# Nanobody mutations at a helical site on a Dyella peptidase domain

The target was the N-terminal domain of a Peptidase_S41 protein from Dyella. The site was a helical surface that mixed aliphatic side chains with arginines and acidic residues.

Target sequence: MRTTTFVLLLIFPMLSTAVQATDADSSVQAAEHLIQTHYAHRDRLATIHRVLGIDRRLGAYRAAASDAELVARVNADLRVASKDVDLRLMLKDTGEAARSAEQGGEVCRGRSNKPSRTPRIAYFDIDAHLRLAVPTCSPA

Starting nanobody sequence: QVQLVETGGGLVQPGGSLRLSCTASGFTISDYDNTWYRQAPGKQRELVAVIYDVNGYQNYTDSVRGRFTISRDNTKNMVYLQMNSLKPEDTAVYYCNVDDNDSWGQGTQVTVSS

Here is the predicted structure of the unmutated complex.
Amino acid sequence: MRTTTFVLLLIFPMLSTAVQATDADSSVQAAEHLIQTHYAHRDRLATIHRVLGIDRRLGAYRAAASDAELVARVNADLRVASKDVDLRLMLKDTGEAARSAEQGGEVCRGRSNKPSRTPRIAYFDIDAHLRLAVPTCSPA
Amino acid sequence: QVQLVETGGGLVQPGGSLRLSCTASGFTISDYDNTWYRQAPGKQRELVAVIYDVNGYQNYTDSVRGRFTISRDNTKNMVYLQMNSLKPEDTAVYYCNVDDNDSWGQGTQVTVSS
């Protein structure tokens, strides 16, 4: 009844990838640029830029200990600034990045250029580990 | 005149608490993001806390998270920084500000020393 599994778990915390935090601000700035270019809700861009910029100056992104923590911090800021759950950063290796959006914006067009209830989400790779989901229209 | 005046600083022992106040005149603080900065001798001024005008969302630099609380009282047009569990590294002049304003008040000195 020795906790051999416990010893293996202690070894793995030493492999955490703290080095990725040195590029966090660059990744967030790349995400900001993509949001500025592609996000359907143009009236929210000024607030998004301001919130992400202030939190970058707070050091909030550099302080993230992992990509998962960085994603959580950026998404908290995007939630506040945009009120849009479909505008989000994600890990590329999760496999569930393609979840459909249900939030509003400019009208989406589907087959034969007719209004659509299905949102269009563009996905952008930020770096080797991160992907940004950006709503480029809103459902009818 | 648009003015921000900081008060409430002082000398306190490690583990102590202080509440800083920022009094705004000439404008309404809730129309802006409200910030607290600090500057230790020989160092650059650093942002430590924000309360955003959108929903009153708050954020902090990690070195003060869980110890400092920013708040505002719109009826008094004041912003506060509650500082608990103070450490010697929190010793600095503290300044409040709004948005991108580049004018600074005199600040209020906080000294944490045993």

All structures and outcomes were computed rather than measured, with each mutation's effect inferred from a model's assessment of the predicted interface. Each round mutated the template, meaning the best binder so far. Residues were numbered sequentially along each chain, without an antibody scheme.

## CDR2 and the surface around target Asp55

Round 1 tested V54S in CDR2, where binder Val54 had rested against target Thr47. The model indicated a weaker interface, and the template was kept. Serine made no lasting contact, suggesting that a small nonpolar contact had been useful here.

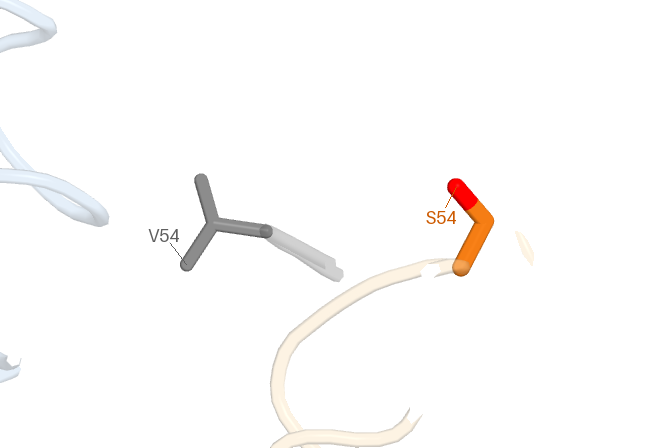
V54S, with the old binder overlaid on the new pose, the old side chain gray and the new one orange; target residues, blue elsewhere, were too distant to draw. Throughout, dashed lines are the polar contacts of just the one model drawn; the description keeps to bonds found in a majority of the models.

Round 2 tested N55E+N59V in CDR2. Binder Asn55 had grazed target Lys83, while binder Asn59 had hydrogen-bonded to target Asp55 and packed against it and Leu58. The variant was expected to bind far more weakly and was discarded. The model could not place it reliably. Loss of the hydrogen bond was a plausible cause, although neither mutation was isolated.

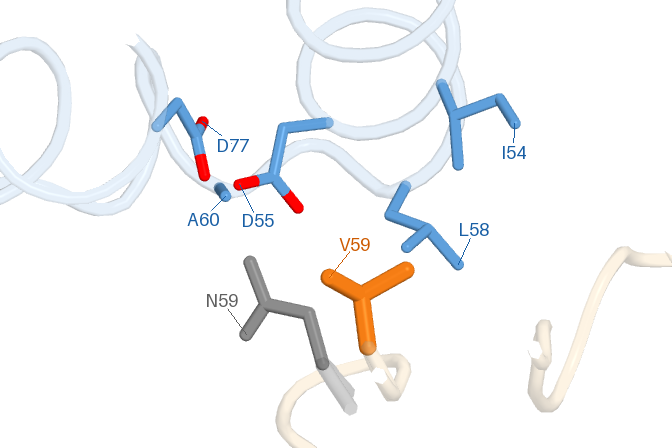
N59V with target Ile54, Asp55, Leu58, Ala60 and Asp77.

Round 3 introduced Y57F+N59Y, replacing the CDR2 tyrosine that lay against target Val80 and the asparagine bonded to target Asp55. The pair was predicted to make binding much weaker and was dropped. The binder adopted another pose, with its Phe57 on target Ala97 and Arg99 and its Tyr59 on target Asp86, Pro119 and Ile121. A ring at binder position 59 may have been too bulky for the original arrangement.

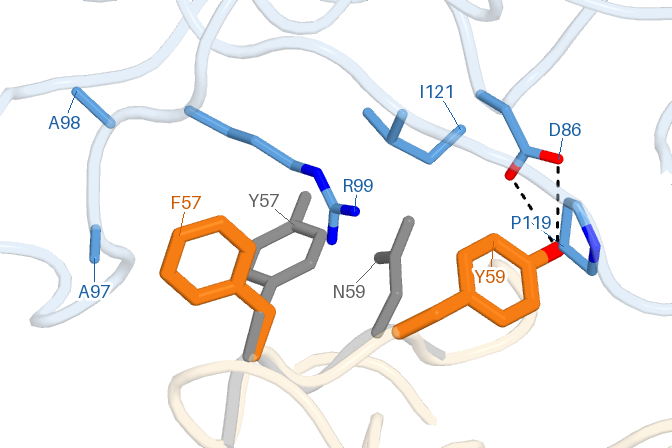
Y57F+N59Y with target Asp86, Ala97, Arg99, Pro119 and Ile121, the old binder overlaid on the new pose.

Round 4 tested Y52F in CDR2. Binder Tyr52 had packed against target Val51 and Ile54 and hydrogen-bonded to target Asp55 and the Val51 backbone. The modelled interface was about as strong as before, and the template stayed. Phenylalanine kept the packing without either hydrogen bond, so the ring appeared to matter more than the hydroxyl.

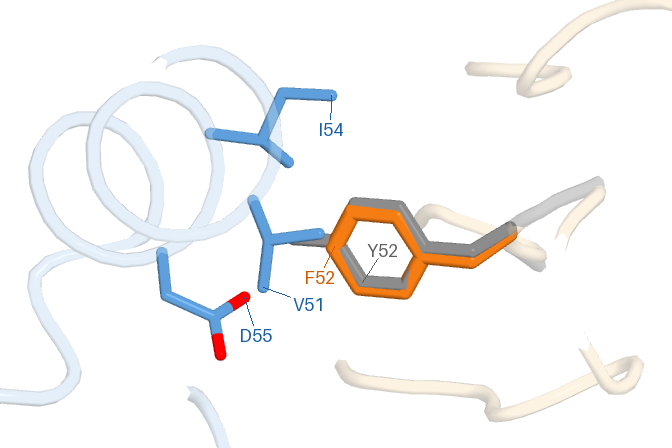
Y52F with target Val51, Ile54 and Asp55.

Round 5 applied I29V+Y52H, changing the same tyrosine along with binder Ile29, a CDR1 residue without persistent target contact. The variant was expected to bind more tightly and became the template. Binder His52 retained the packing and the hydrogen bond to target Asp55, binder Tyr57 gained contact with target Asp77, and binder Val29 stayed off the interface. A compact polar ring may have suited this boundary between aliphatic and acidic residues, but an indirect effect of I29V could not be excluded.

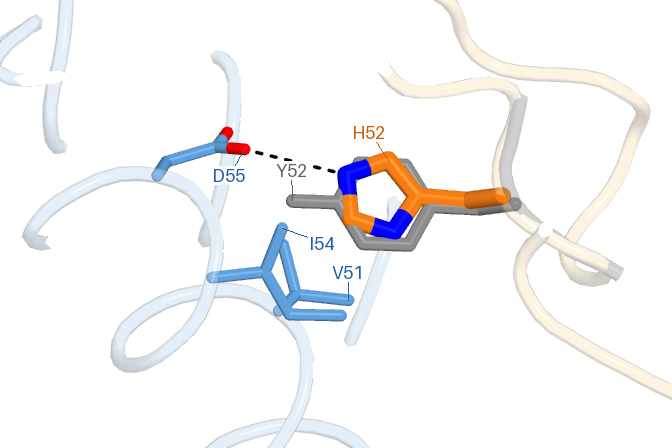
Y52H with target Val51, Ile54 and Asp55.

## The charged flanks at target Arg50 and Asp77

Round 6 tested D33Y+Y57W. Binder Asp33 in CDR1 had formed a salt bridge with target Arg50 and touched target Ile54. Binder Tyr57 had hydrogen-bonded to target Asp77 and packed against it and Val80. Predicted binding became much weaker, and the pair was rejected. No reliable pose emerged, so crowding by the larger rings and loss of the polar pairings remained only possible explanations.

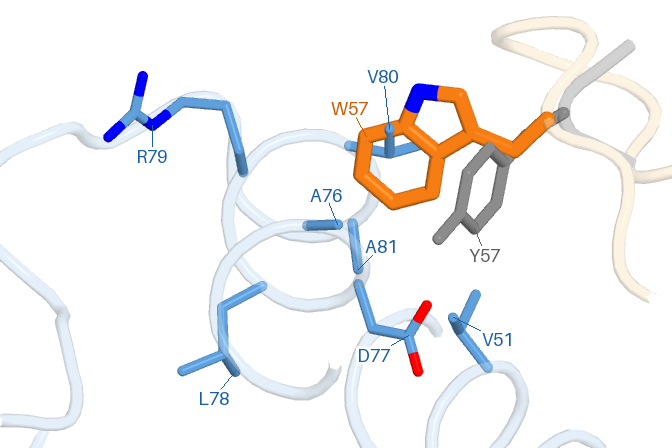
Y57W overlaid on the earlier pose, with target Val51, Ala76, Asp77 and Val80 among the residues drawn.

Round 7 introduced Y57K+D100H, replacing the tyrosine at target Asp77 and a CDR3 aspartate salt-bridged to target Arg57. According to the model, this weakened the interface, so the template stood. Binder Lys57 formed salt bridges with target Asp55 and Asp77, but binder His100 made no stable contact, and binder Asp62 lost its bridge to target Arg73. The new charge pairs apparently did not repay the losses.

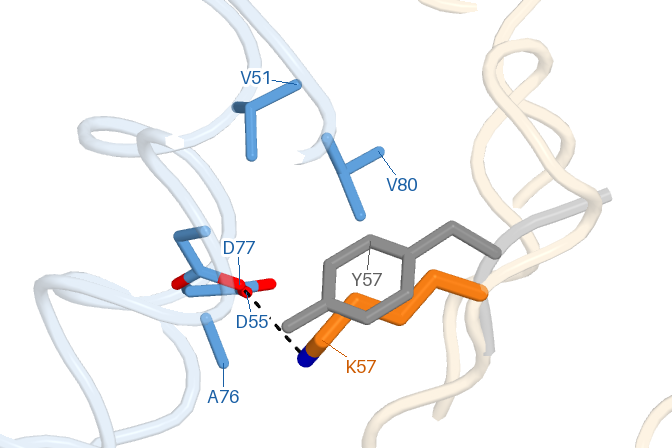
Y57K with target Val51, Asp55, Ala76, Asp77 and Val80.

Round 8 tested D53G, removing a CDR2 side chain that had formed a salt bridge with target Arg50. Far weaker binding was expected, and the variant was set aside. Glycine made no steady contact, and binder Tyr57 lost its hold on target Asp77, although binder Asp99 picked up target Arg50. These wider changes suggested that glycine had loosened the loop, beyond simply removing a charge.

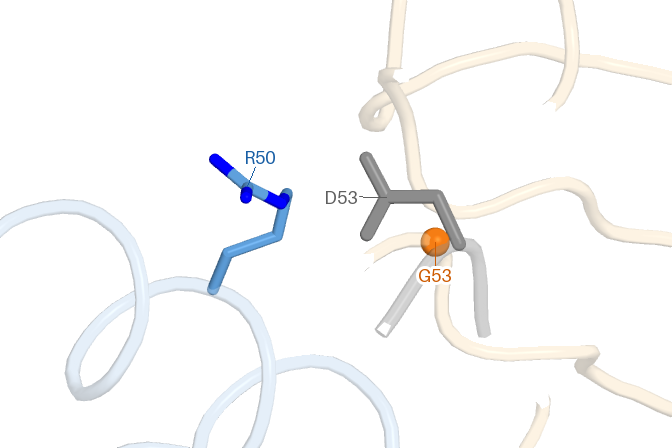
D53G with target Arg50.

Round 9 applied Y57K+N59H to the binder residues hydrogen-bonded to target Asp77 and Asp55, respectively. The pair was predicted to weaken binding greatly and was not kept. The model found no dependable placement. Because the lysine had been compatible with a defined pose in round 7, suspicion fell on N59H, though it was not tested alone.

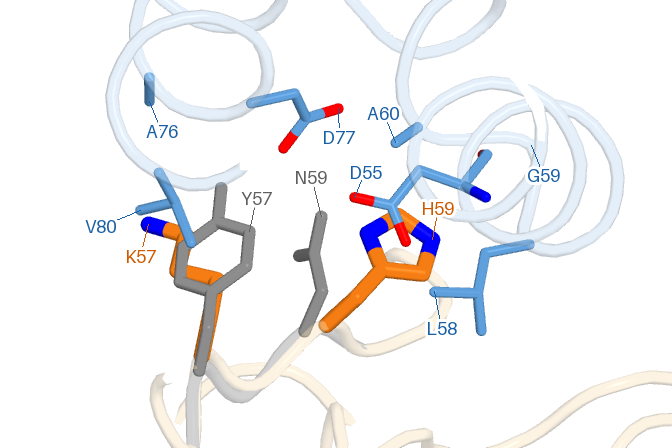
Y57K+N59H overlaid on the earlier pose, with target residues including Asp55, Leu58, Asp77 and Val80.

## CDR3 and the neighboring loops

Round 10 tested D99Y at a CDR3 position that had made no consistent target contact. The model indicated a stronger interface, and the mutation entered the template. Binder Tyr99 packed against target Ile54 and Arg57 and hydrogen-bonded to that arginine, while binder Tyr37 lost its own bond to it. Tyrosine probably helped by covering nonpolar surface while still offering the arginine a polar partner.

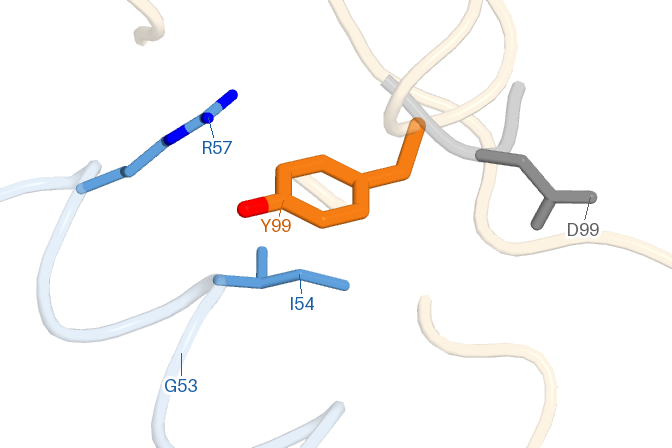
D99Y with target Gly53, Ile54 and Arg57.

Round 11 introduced Y57N, shortening the binder side chain that had spanned target Asp77 and Val80. The variant was expected to bind much more weakly and was discarded. Asparagine touched only target Val80, presumably lacking the reach to engage Asp77 as well.

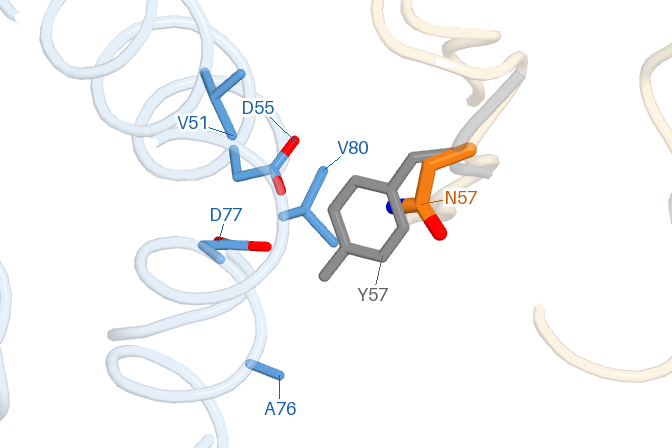
Y57N with target Val51, Asp55, Ala76, Asp77 and Val80.

Round 12 tested D33Y+D53N, replacing both binder aspartates that were salt-bridged to target Arg50. Computed binding was far weaker, and the template was retained. The pose shifted: binder Tyr33 settled on target Val51, Ile54 and Val80 and bonded to target Asp55, while binder His52 lost its packing. Binder Asn53 only brushed target Val80. The new ring may have competed with the histidine for the same patch.

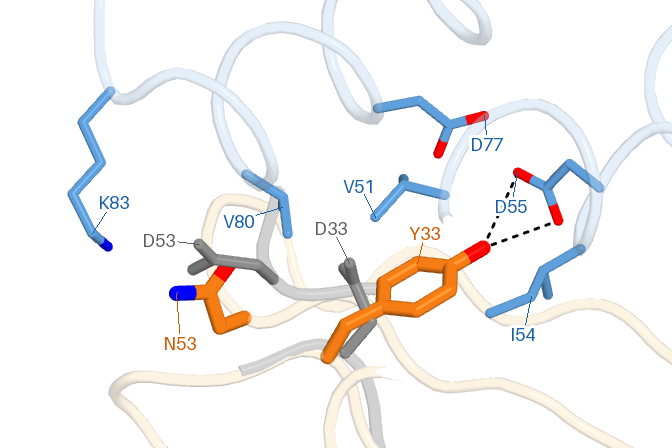
D33Y+D53N with target Val51, Ile54, Asp55 and Val80, the old binder overlaid on the new pose.

Round 13 applied D100E to a CDR3 aspartate that by then only skimmed target Arg57. The model left interface strength essentially unchanged, and the mutation was not adopted. Glutamate found no stable partner, consistent with a peripheral role for this position in that template.

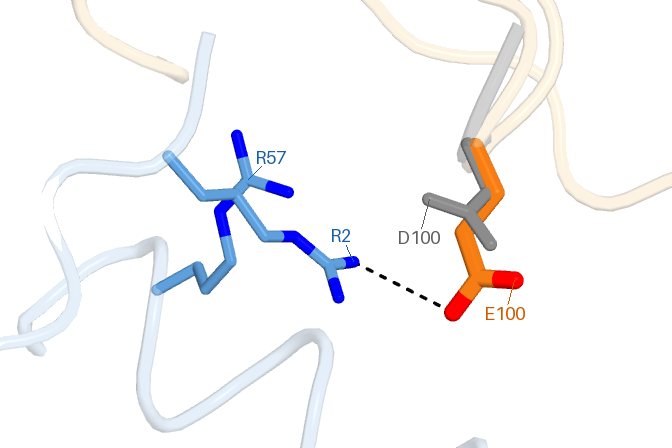
D100E with target Arg2 and Arg57.

## The CDR2 turn and its surroundings

Round 14 tested D53S+N55A. Binder Asp53 had paired with target Arg50, and binder Asn55 had lightly touched target Lys83. The variant was expected to bind more tightly and became the template. Binder Ser53 and Ala55 made only glancing contact with target Arg50 and Val80, respectively, while binder Val54 regained its packing against target Thr47. The salt bridge was thus dispensable in this setting. The turn may have seated better, but neither mutation could be credited alone.

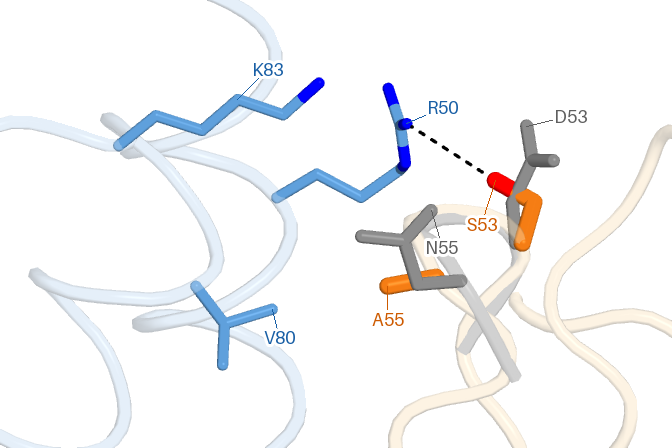
D53S+N55A with target Arg50, Val80 and Lys83.

Round 15 introduced N59T at the binder asparagine that bonded to target Asp55 and lay against target Leu58. This single mutation was predicted to make binding far weaker and was rejected. No trustworthy pose remained. Together with the valine, tyrosine and histidine variants, this suggested a need for asparagine's particular length and amide geometry.

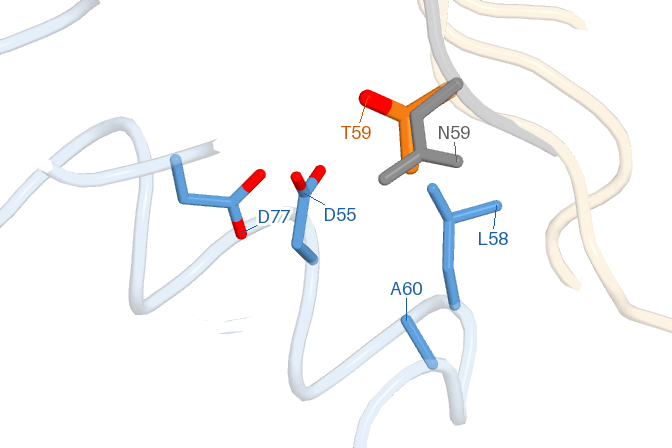
N59T overlaid on the earlier pose, with target Asp55, Leu58, Ala60 and Asp77.

Round 16 tested A55Q, where binder Ala55 had just reached target Val80. The modelled interface was about equally strong, so alanine stayed. Glutamine packed against target Val80 and hydrogen-bonded to its backbone, and binder Tyr57 gained contact with target Val51. The contacts did not explain the lack of improvement.

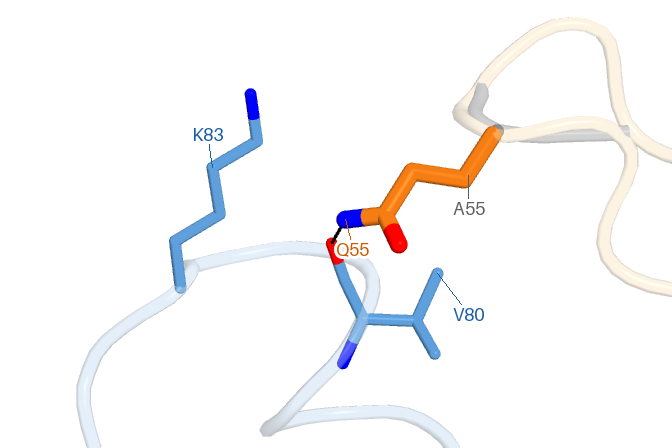
A55Q with target Val80 and Lys83.

Round 17 applied V54A+Y99L. Binder Val54 had packed against target Thr47 and Val80, and binder Tyr99 had engaged target Ile54 and Arg57. Much weaker binding was expected, and the pair was dropped. Alanine scarcely reached the valine's partners, while leucine touched target Arg50 and Ile54 but no longer Arg57. Both losses may have contributed.

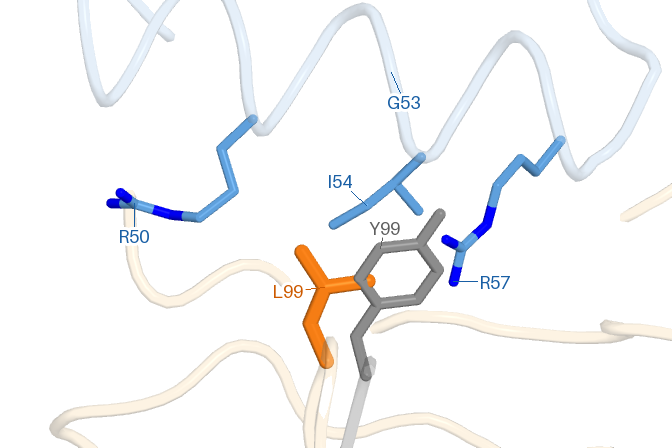
Y99L with target Arg50, Gly53, Ile54 and Arg57.

## The interface as a whole

The best design was the template from round 14, carrying I29V+Y52H+D53S+N55A+D99Y. It was predicted to bind far better than the starting nanobody, with a confidently modelled interface.

Final nanobody sequence: QVQLVETGGGLVQPGGSLRLSCTASGFTVSDYDNTWYRQAPGKQRELVAVIHSVAGYQNYTDSVRGRFTISRDNTKNMVYLQMNSLKPEDTAVYYCNVYDNDSWGQGTQVTVSS

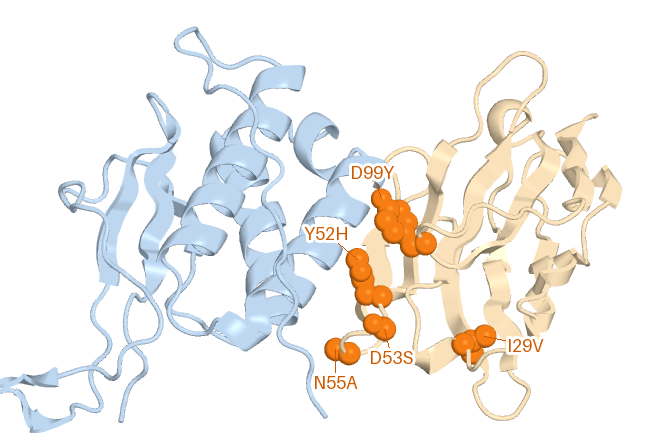
The final complex, with the target pale blue, the binder pale orange and the side chains that differ from the start as orange spheres.

The predictions favored a binder that covered the target's aliphatic Val51, Ile54 and Leu58 while pairing with the charges around them. Binder Leu47 and Val50 supplied nonpolar packing, alongside a ring at position 52, which was histidine in the best design. The clearest preferences were for binder Asn59 at target Asp55, binder Tyr57 across target Asp77 and Val80, binder Tyr99 across target Ile54 and Arg57, and binder Val54 against target Thr47. Salt bridges from binder Asp33 to target Arg50 and from framework Asp62 to target Arg73 flanked this core, although neither was tested in isolation.

Binder positions 55 and 100 tolerated some variation, and position 53 accepted serine alongside Ala55. The predictions disfavored glycine at binder position 53, smaller side chains at 54, asparagine at 57, and every variant that replaced Asn59 or put tyrosine at 33. Extra hydrogen bonds or salt bridges did not by themselves ensure tighter predicted binding.